A phenylalanine set between a serine and a lysine in a loop was the most distinctive residue of the site on the target, DNA-directed RNA polymerase subunit omega. Variants of a 78-residue minibinder were compared against this site, each with the best design so far, termed the template. All structures and effects on binding came from computation rather than experiment.

Target sequence: MLNPPLNQLTSQIKSKYLIATTAAKRAREIDEQPETELLSEYHSFKPVGRALEEIADGKIRPVISSDYYGKE

Starting binder sequence: MSEKEQIELEDAANDLARAFADVLKSPSKANIARAKRKAARAMRVAEKYRGSPLGRMYLEFAETMRREILEIERRRNS

Folding the sequences together gives this model.
């Protein structure tokens, strides 16, 4: 059936948007509660950079958290 | 790149992230205008450092955010 190339492209575009919005949300959490930081060391000095590092390391899943099986 | 330059990049990106969150909450003309300004600044700062991987990453972040802000604005105006 019709599949992966179009879906992969759409997924990739959606992923960039979701990565950015997840990073913005996570940065607020770090700003408010720094003790929730998930890595043992960071290269970034500010919350948005640290959030991006957490996502890149696989500690936070951008769409997966809100893809919580359709829950609100 | 120096620590000071990295902090400059991160400050601009962080300001943009906050402004974008405000647009998502309430896409008013004022919030959109502020987010556009923060995106433009973040892109200008990151462009200065596009020779580095970190600068390119923040440029991509800022461009992605700007594109989304413009899409939200387009929907608001349609």
């Amino acid at each position: 059936m019709l599949n992966p190339p179009l879906n992969q492209l759409t997924s990739q575009i959606k992923s960039k948007y979701l990565i950015a919005t997840t990073a913005a949300k996570r940065a607020r959490e770090i700003d408010e509660q720094p003790e929730t930081e998930l890595l043992s060391e960071y290269h970034s000095f500010k919350p948005v950079g640290r959030a991006l590092e957490e996502i890149a390391d696989g500690k936070i899943r951008p769409v997966i958290s809100s893809d919580y099986y359709g829950k609100e | 790149m120096s620590e000071k330059e990295q902090i400059e990049l991160e400050d601009a990106a962080n300001d943009l992230a906050r402004a974008f969150a405000d647009v998502l909450k309430s896409p008013s003309k004022a919030n959109i205008a502020r987010a556009k300004r923060k995106a433009a600044r973040a892109m200008r700062v990151a462009e200065k450092y596009r020779g580095s991987p970190l600068g390119r990453m923040y440029l991509e972040f800022a461009e992605t955010m700007r594109r989304e802000i413009l899409e939200i604005e387009r929907r608001r105006n349609s």

In the starting model, binder helix 1 ran along the target loop H43–K46 and on to the helical residues V48, A24 and T21. Binder helix 3 lay against target K16, Y17, A20, V48 and L52.

D11→A, in helix 1, reduced predicted binding. The aspartate had formed a salt bridge with target K46, and the alanine variant could not be placed reliably on the target. The charge pair probably helped to hold helix 1 against the loop, and D11 was retained.

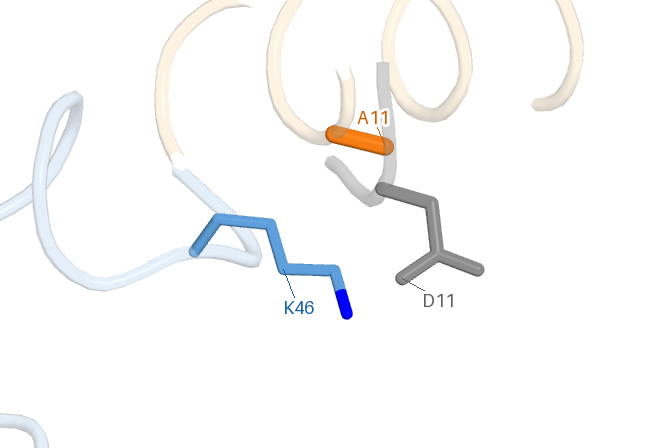
D11→A beside target K46, with the old side chain in gray, the new one in orange and the target residue in blue. Only one of the repeated predictions is pictured each time, with dashes for its possible hydrogen bonds; the description keeps to bonds found in a majority of the models.

Y58→F, in helix 3, left predicted binding essentially unchanged. The tyrosine had only grazed target S44, V48, G49 and L52, whereas the phenylalanine packed on L52. Helix 1 gained contacts while binder T64 lost target K16. The hydroxyl appeared to matter little, and the template stayed as it was.

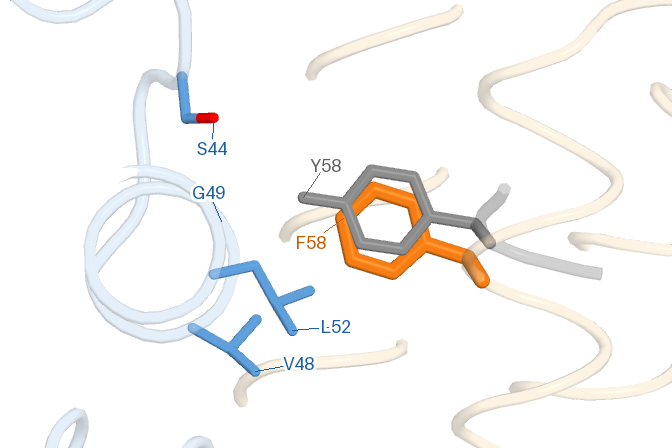
Y58→F with target S44, V48, G49 and L52.

Predicted affinity was higher with E68→L, in helix 3. Both side chains rested on target Y17, but leucine offered the aromatic ring a nonpolar partner, plausibly a better match than a carboxylate. Elsewhere, binder N14 gained packing on target K46 and P47, and binder D22 formed a salt bridge with target R28. This variant became the template.

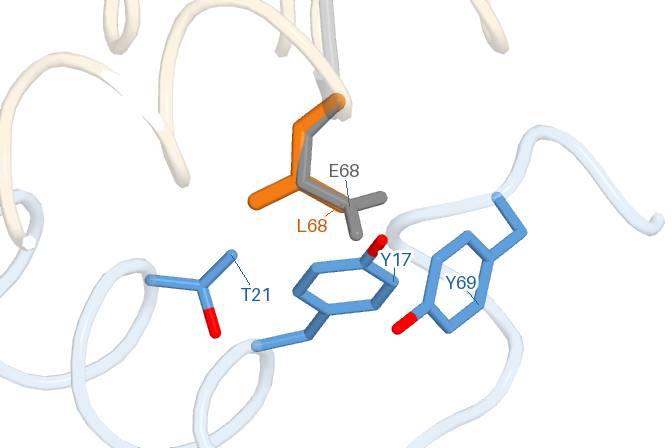
E68→L with target Y17, T21 and Y69, the old binder superimposed on the new pose.

A13→T, in helix 1, made no appreciable difference to predicted binding. Threonine packed on target V48, which alanine had scarcely reached. Gains elsewhere came with losses, including the contact of binder M57 with target L52, and the two may have cancelled. The substitution was not kept.

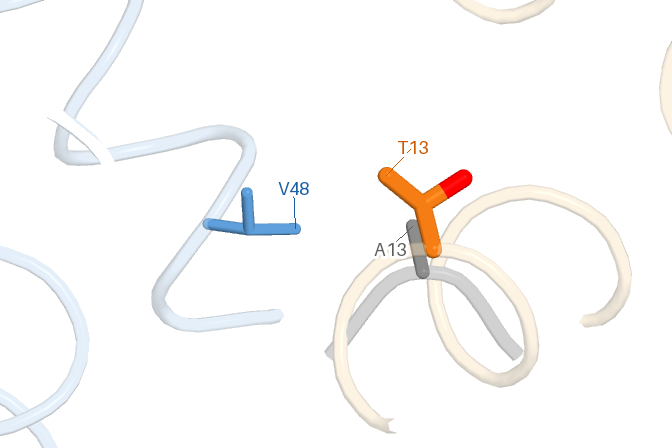
A13→T beside target V48.

Q6→L, near the start of helix 1, sharply reduced predicted binding. The glutamine had hydrogen-bonded to the backbone of target H43 while lying against F45, and the variant had no dependable bound arrangement. Leucine cannot form that hydrogen bond, which likely explained the loss. Q6 remained in the template.

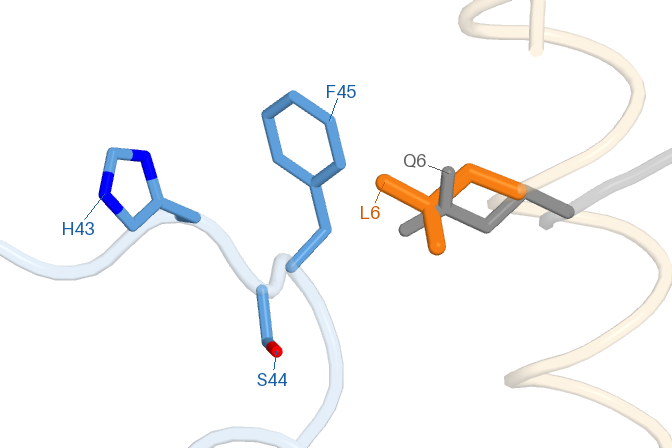
Q6→L with target H43, S44 and F45.

With R18→L, in helix 1, predicted binding was greatly improved. The arginine had formed a salt bridge with target D31. Leucine instead packed on target A27, R28 and D31, and its backbone hydrogen-bonded to R28, while binder L24 gained a contact with target K25. Despite its charges, this patch seemed to favor a compact nonpolar residue able to lie against the alanine and the carbon portions of its neighbors. L18 was carried forward alongside L68.

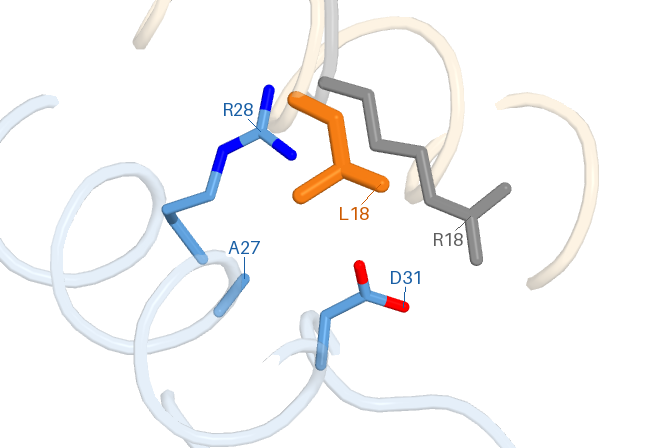
R18→L with target A27, R28 and D31.

Predicted affinity was about the same for E3→K + E60→S. In helix 1, lysine packed on target F45 as glutamate had, despite the reversed charge. In helix 3, serine gave up the salt bridge and packing with target K16 and hardly reached it. That bridge appeared dispensable, unless one substitution offset the other. Neither was adopted.

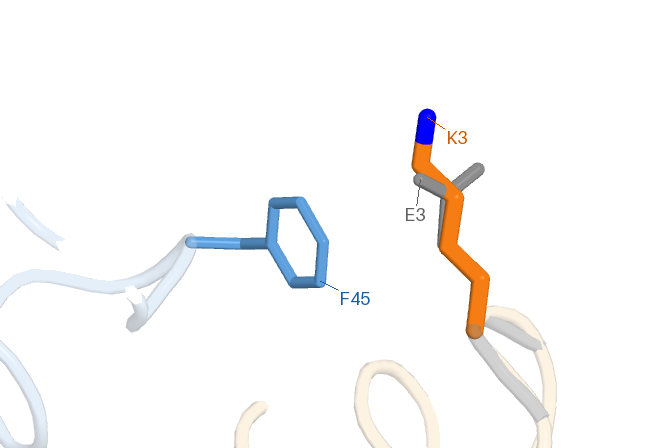
E3→K beside target F45.

N14→F, in helix 1, lowered predicted affinity. Asparagine had fitted against target K46, P47 and V48 and hydrogen-bonded to the V48 backbone. Of these, the phenylalanine kept only P47 and reached toward target A27 and D31, while binder L18 lost its contact with D31. The ring was probably too large for the original niche, so the template kept N14.

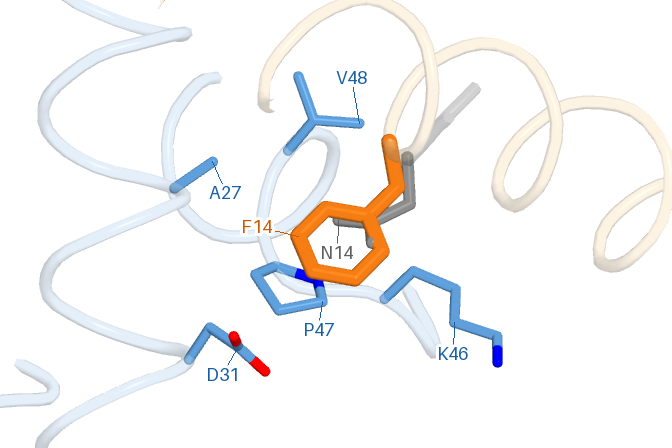
N14→F with target A27, D31, K46, P47 and V48.

Q6→N + A17→F, both in helix 1, gave much lower predicted affinity and was set aside. The shorter amide at position 6 lost target H43 and F45 and found no stable partner. At position 17, phenylalanine added target A23 to the alanine's contacts with A24 and V48. The binder shifted, and its E3 and I7 came away from F45. Lost reach at one position, added bulk at the other, or both could have been responsible.

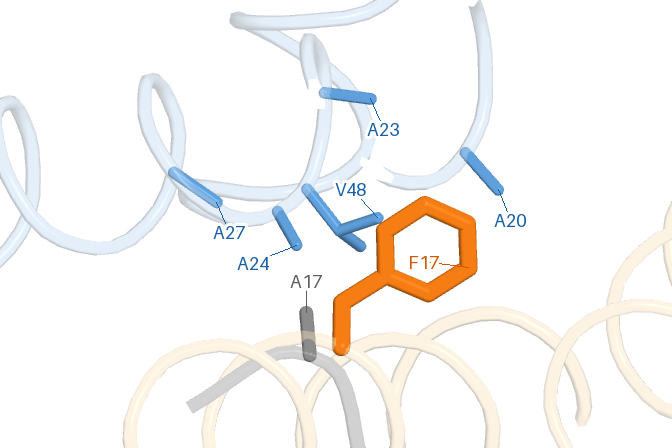
A17→F with target A20, A23, A24, A27 and V48.

M65→R, in helix 3, left predicted binding effectively unchanged. Arginine preserved the methionine's packing on target A20 and added a hydrogen bond to its backbone. Helix 1 gained contacts with target T21 and A24, but binder F61 lost target V48. The new bond may only have repaid the cost of bringing a charge to a nonpolar surface, and M65 was kept.

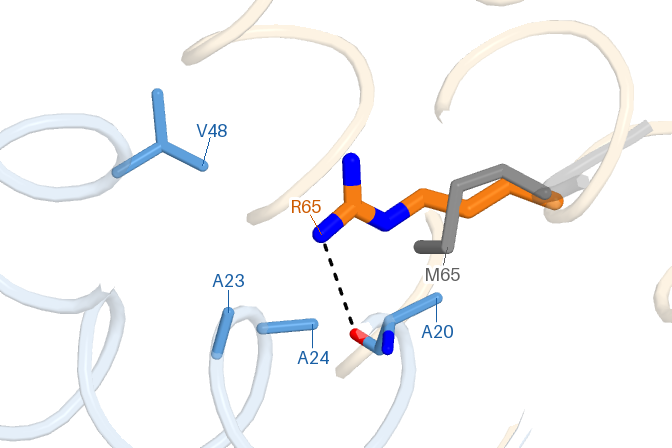
M65→R with target A20, A23, A24 and V48.

Predicted binding was strongly reduced by E10→T, in helix 1. The glutamate had lain along target S44, F45 and K46 and hydrogen-bonded to the backbone of the latter two. With threonine, the binder's position became uncertain. A short, branched side chain presumably could not reach the loop backbone in the same way, and E10 stayed.

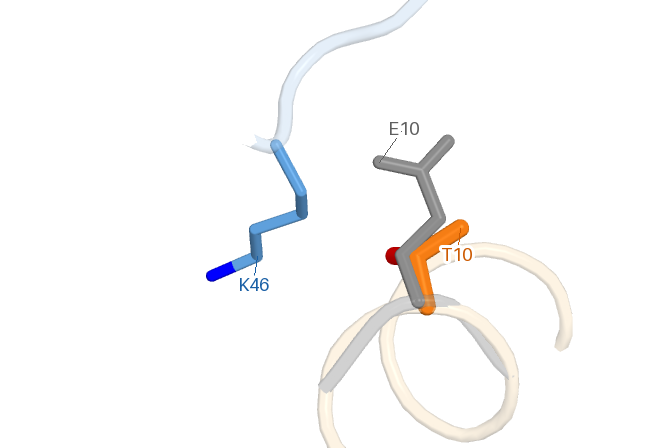
E10→T beside target K46, the old binder superimposed on the new pose.

Q6→L, tried again on the template that now carried L18, reduced predicted binding and was not retained. This time leucine packed on target F45, but the hydrogen bond to the H43 backbone was absent. Binder E10 also lost its packing on F45 while gaining a hydrogen bond to target S44. The penalty was smaller than before, possibly because L18 helped to hold helix 1 in place.

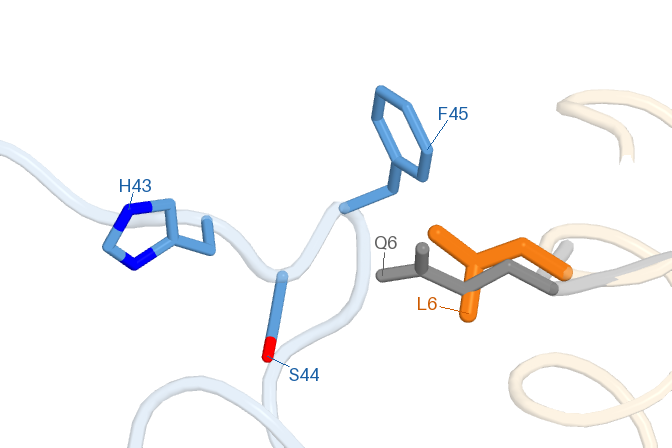
Q6→L shown against target H43, S44 and F45.

A13→L + M65→A produced no clear change in predicted affinity. Leucine in helix 1 only brushed target V48, as alanine had, and shortening residue 65 in helix 3 removed its contact with target A20. Binder F20 gained packing on target A20 and A24, which may have compensated. The template was left unaltered.

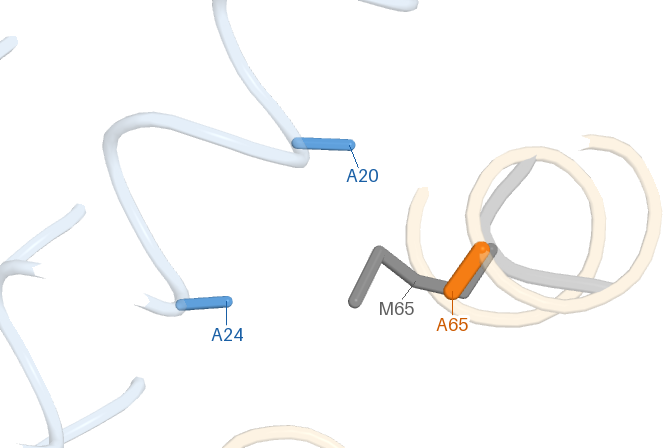
M65→A with target A20 and A24.

For N14→L + Y58→W, predicted binding was comparable to that of the template. Leucine kept the packing on target K46, P47 and V48 without the backbone hydrogen bond. Tryptophan turned marginal contacts with target V48, G49 and L52 into packing, although binder M57 lost L52. Either the hydrogen bond contributed little or the tryptophan made up for it. The pair was not carried forward.

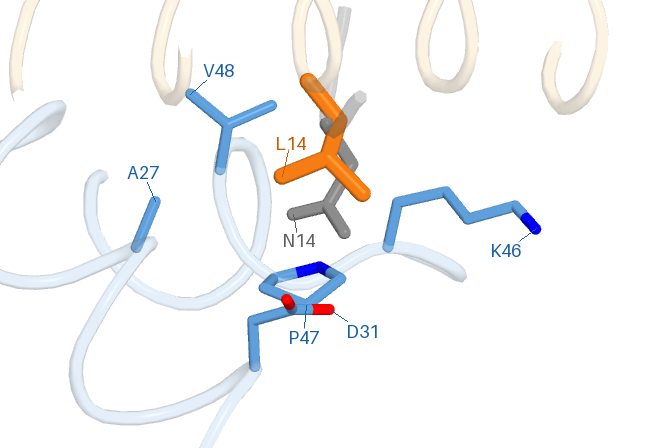
N14→L with target A27, D31, K46, P47 and V48.

N14→Y gave far lower predicted affinity. Tyrosine packed on target A27, D31, P47 and V48 and hydrogen-bonded to D31, but lost K46 and the bond to the V48 backbone. Binder A17, L18 and L24 also lost their contacts with target V48, D31 and K25, respectively. As with phenylalanine, an aromatic ring here seemed to disturb neighboring packing, and N14 was again retained.

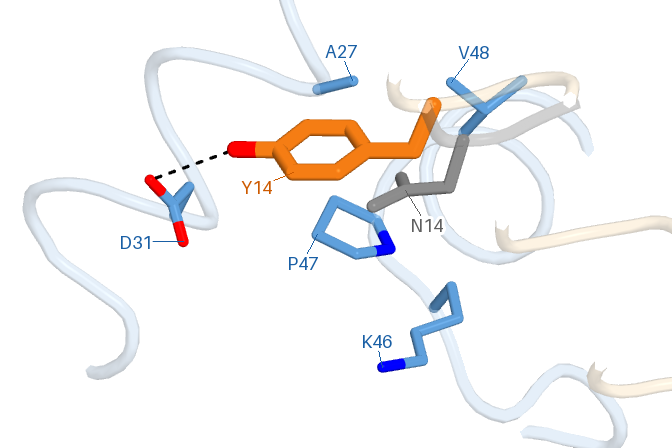
N14→Y with target A27, D31, K46, P47 and V48.

F61→L + R67→V, both in helix 3, improved predicted binding. Leucine kept the phenylalanine's contact with target A20 but not with V48, and valine replaced arginine against target Y17. Binder F20 and A21 gained packing on target A24 as binder A17 lost it, and binder L24 reached target T21. The smaller side chains may have let the helices settle more favorably, although neither substitution was tested alone. Both entered the template.

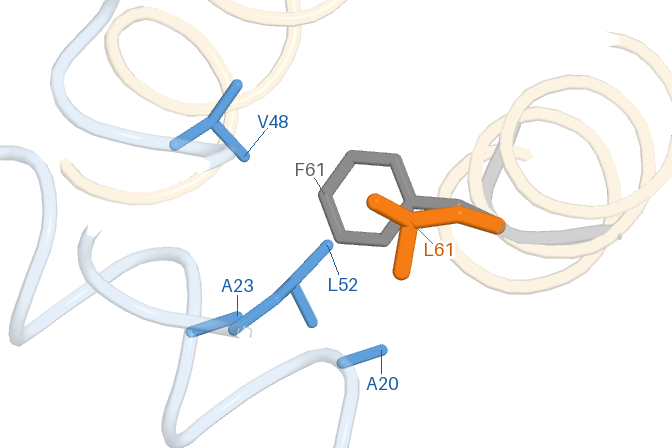
F61→L with target A20, A23, V48 and L52.

With E10→W + D22→E, both in helix 1, predicted binding was severely reduced. E10 had hydrogen-bonded to the backbone of target F45 and K46, and D22 had paired with target R28, but the variant yielded no trustworthy complex. Loss of the loop hydrogen bonds would fit the result for E10→T, though a contribution from position 22 could not be excluded. Both substitutions were dropped.

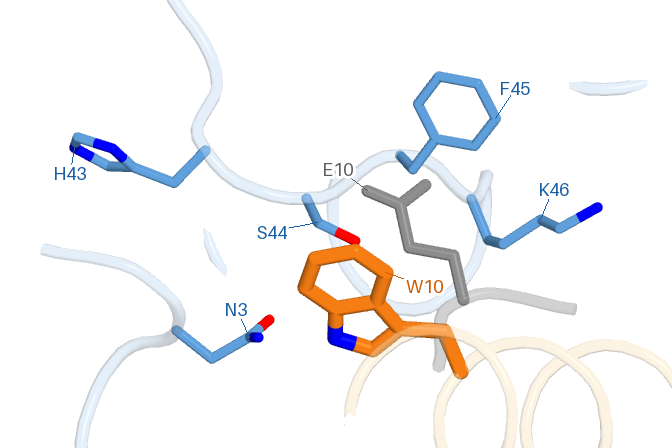
E10→W with target N3, H43, S44, F45 and K46.

E60→L, in helix 3, left predicted affinity about level and was not adopted. In this template the glutamate made only a glancing contact with target K16, and leucine made no lasting contact. This agreed with the earlier indication that position 60 contributed little.

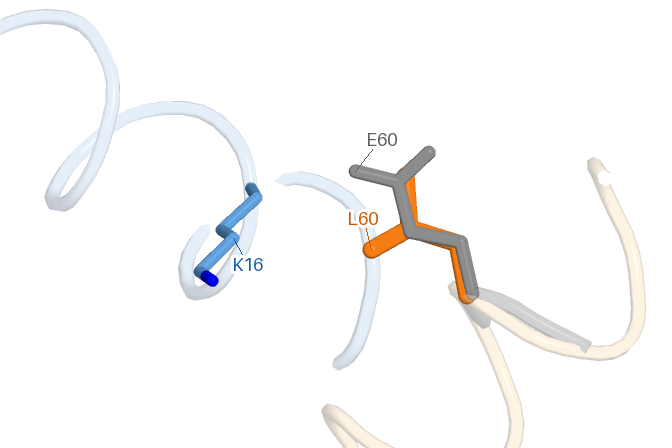
E60→L beside target K16.

The best design carried R18→L + F61→L + R67→V + E68→L. Its predicted affinity was much higher than that of the starting binder, and its interface was modelled with confidence.

Final binder sequence: MSEKEQIELEDAANDLALAFADVLKSPSKANIARAKRKAARAMRVAEKYRGSPLGRMYLELAETMRVLILEIERRRNS

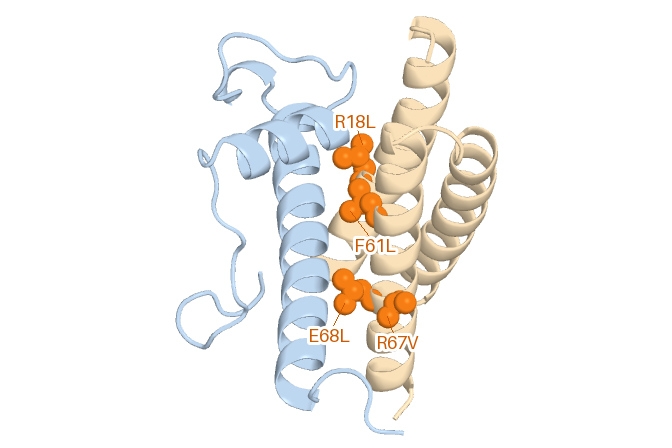
The whole final complex, with the target in pale blue, the binder in pale orange and the side chains that differ from the start as orange spheres.

Overall, the predictions favored polar anchors at the target loop and moderately sized nonpolar side chains on the target helices. At the loop, they favored binder Q6 for the H43 backbone, E10 for the F45 and K46 backbone, and D11 for the charge of K46. Position 14 suited asparagine, with leucine tolerated alongside W58. On the helices, binder L18 against target A27, R28 and D31 gave the largest predicted gain. L68 on target Y17 also helped, as did the pairing of L61 on target A20 with V67 on Y17.

Binder positions 3, 13, 58, 60 and 65 accepted the substitutions tried, several only in pairs, without predicted benefit. The predictions disfavored shortening the loop anchors or making them nonpolar, placing an aromatic ring at position 14 and, less certainly, adding bulk at position 17.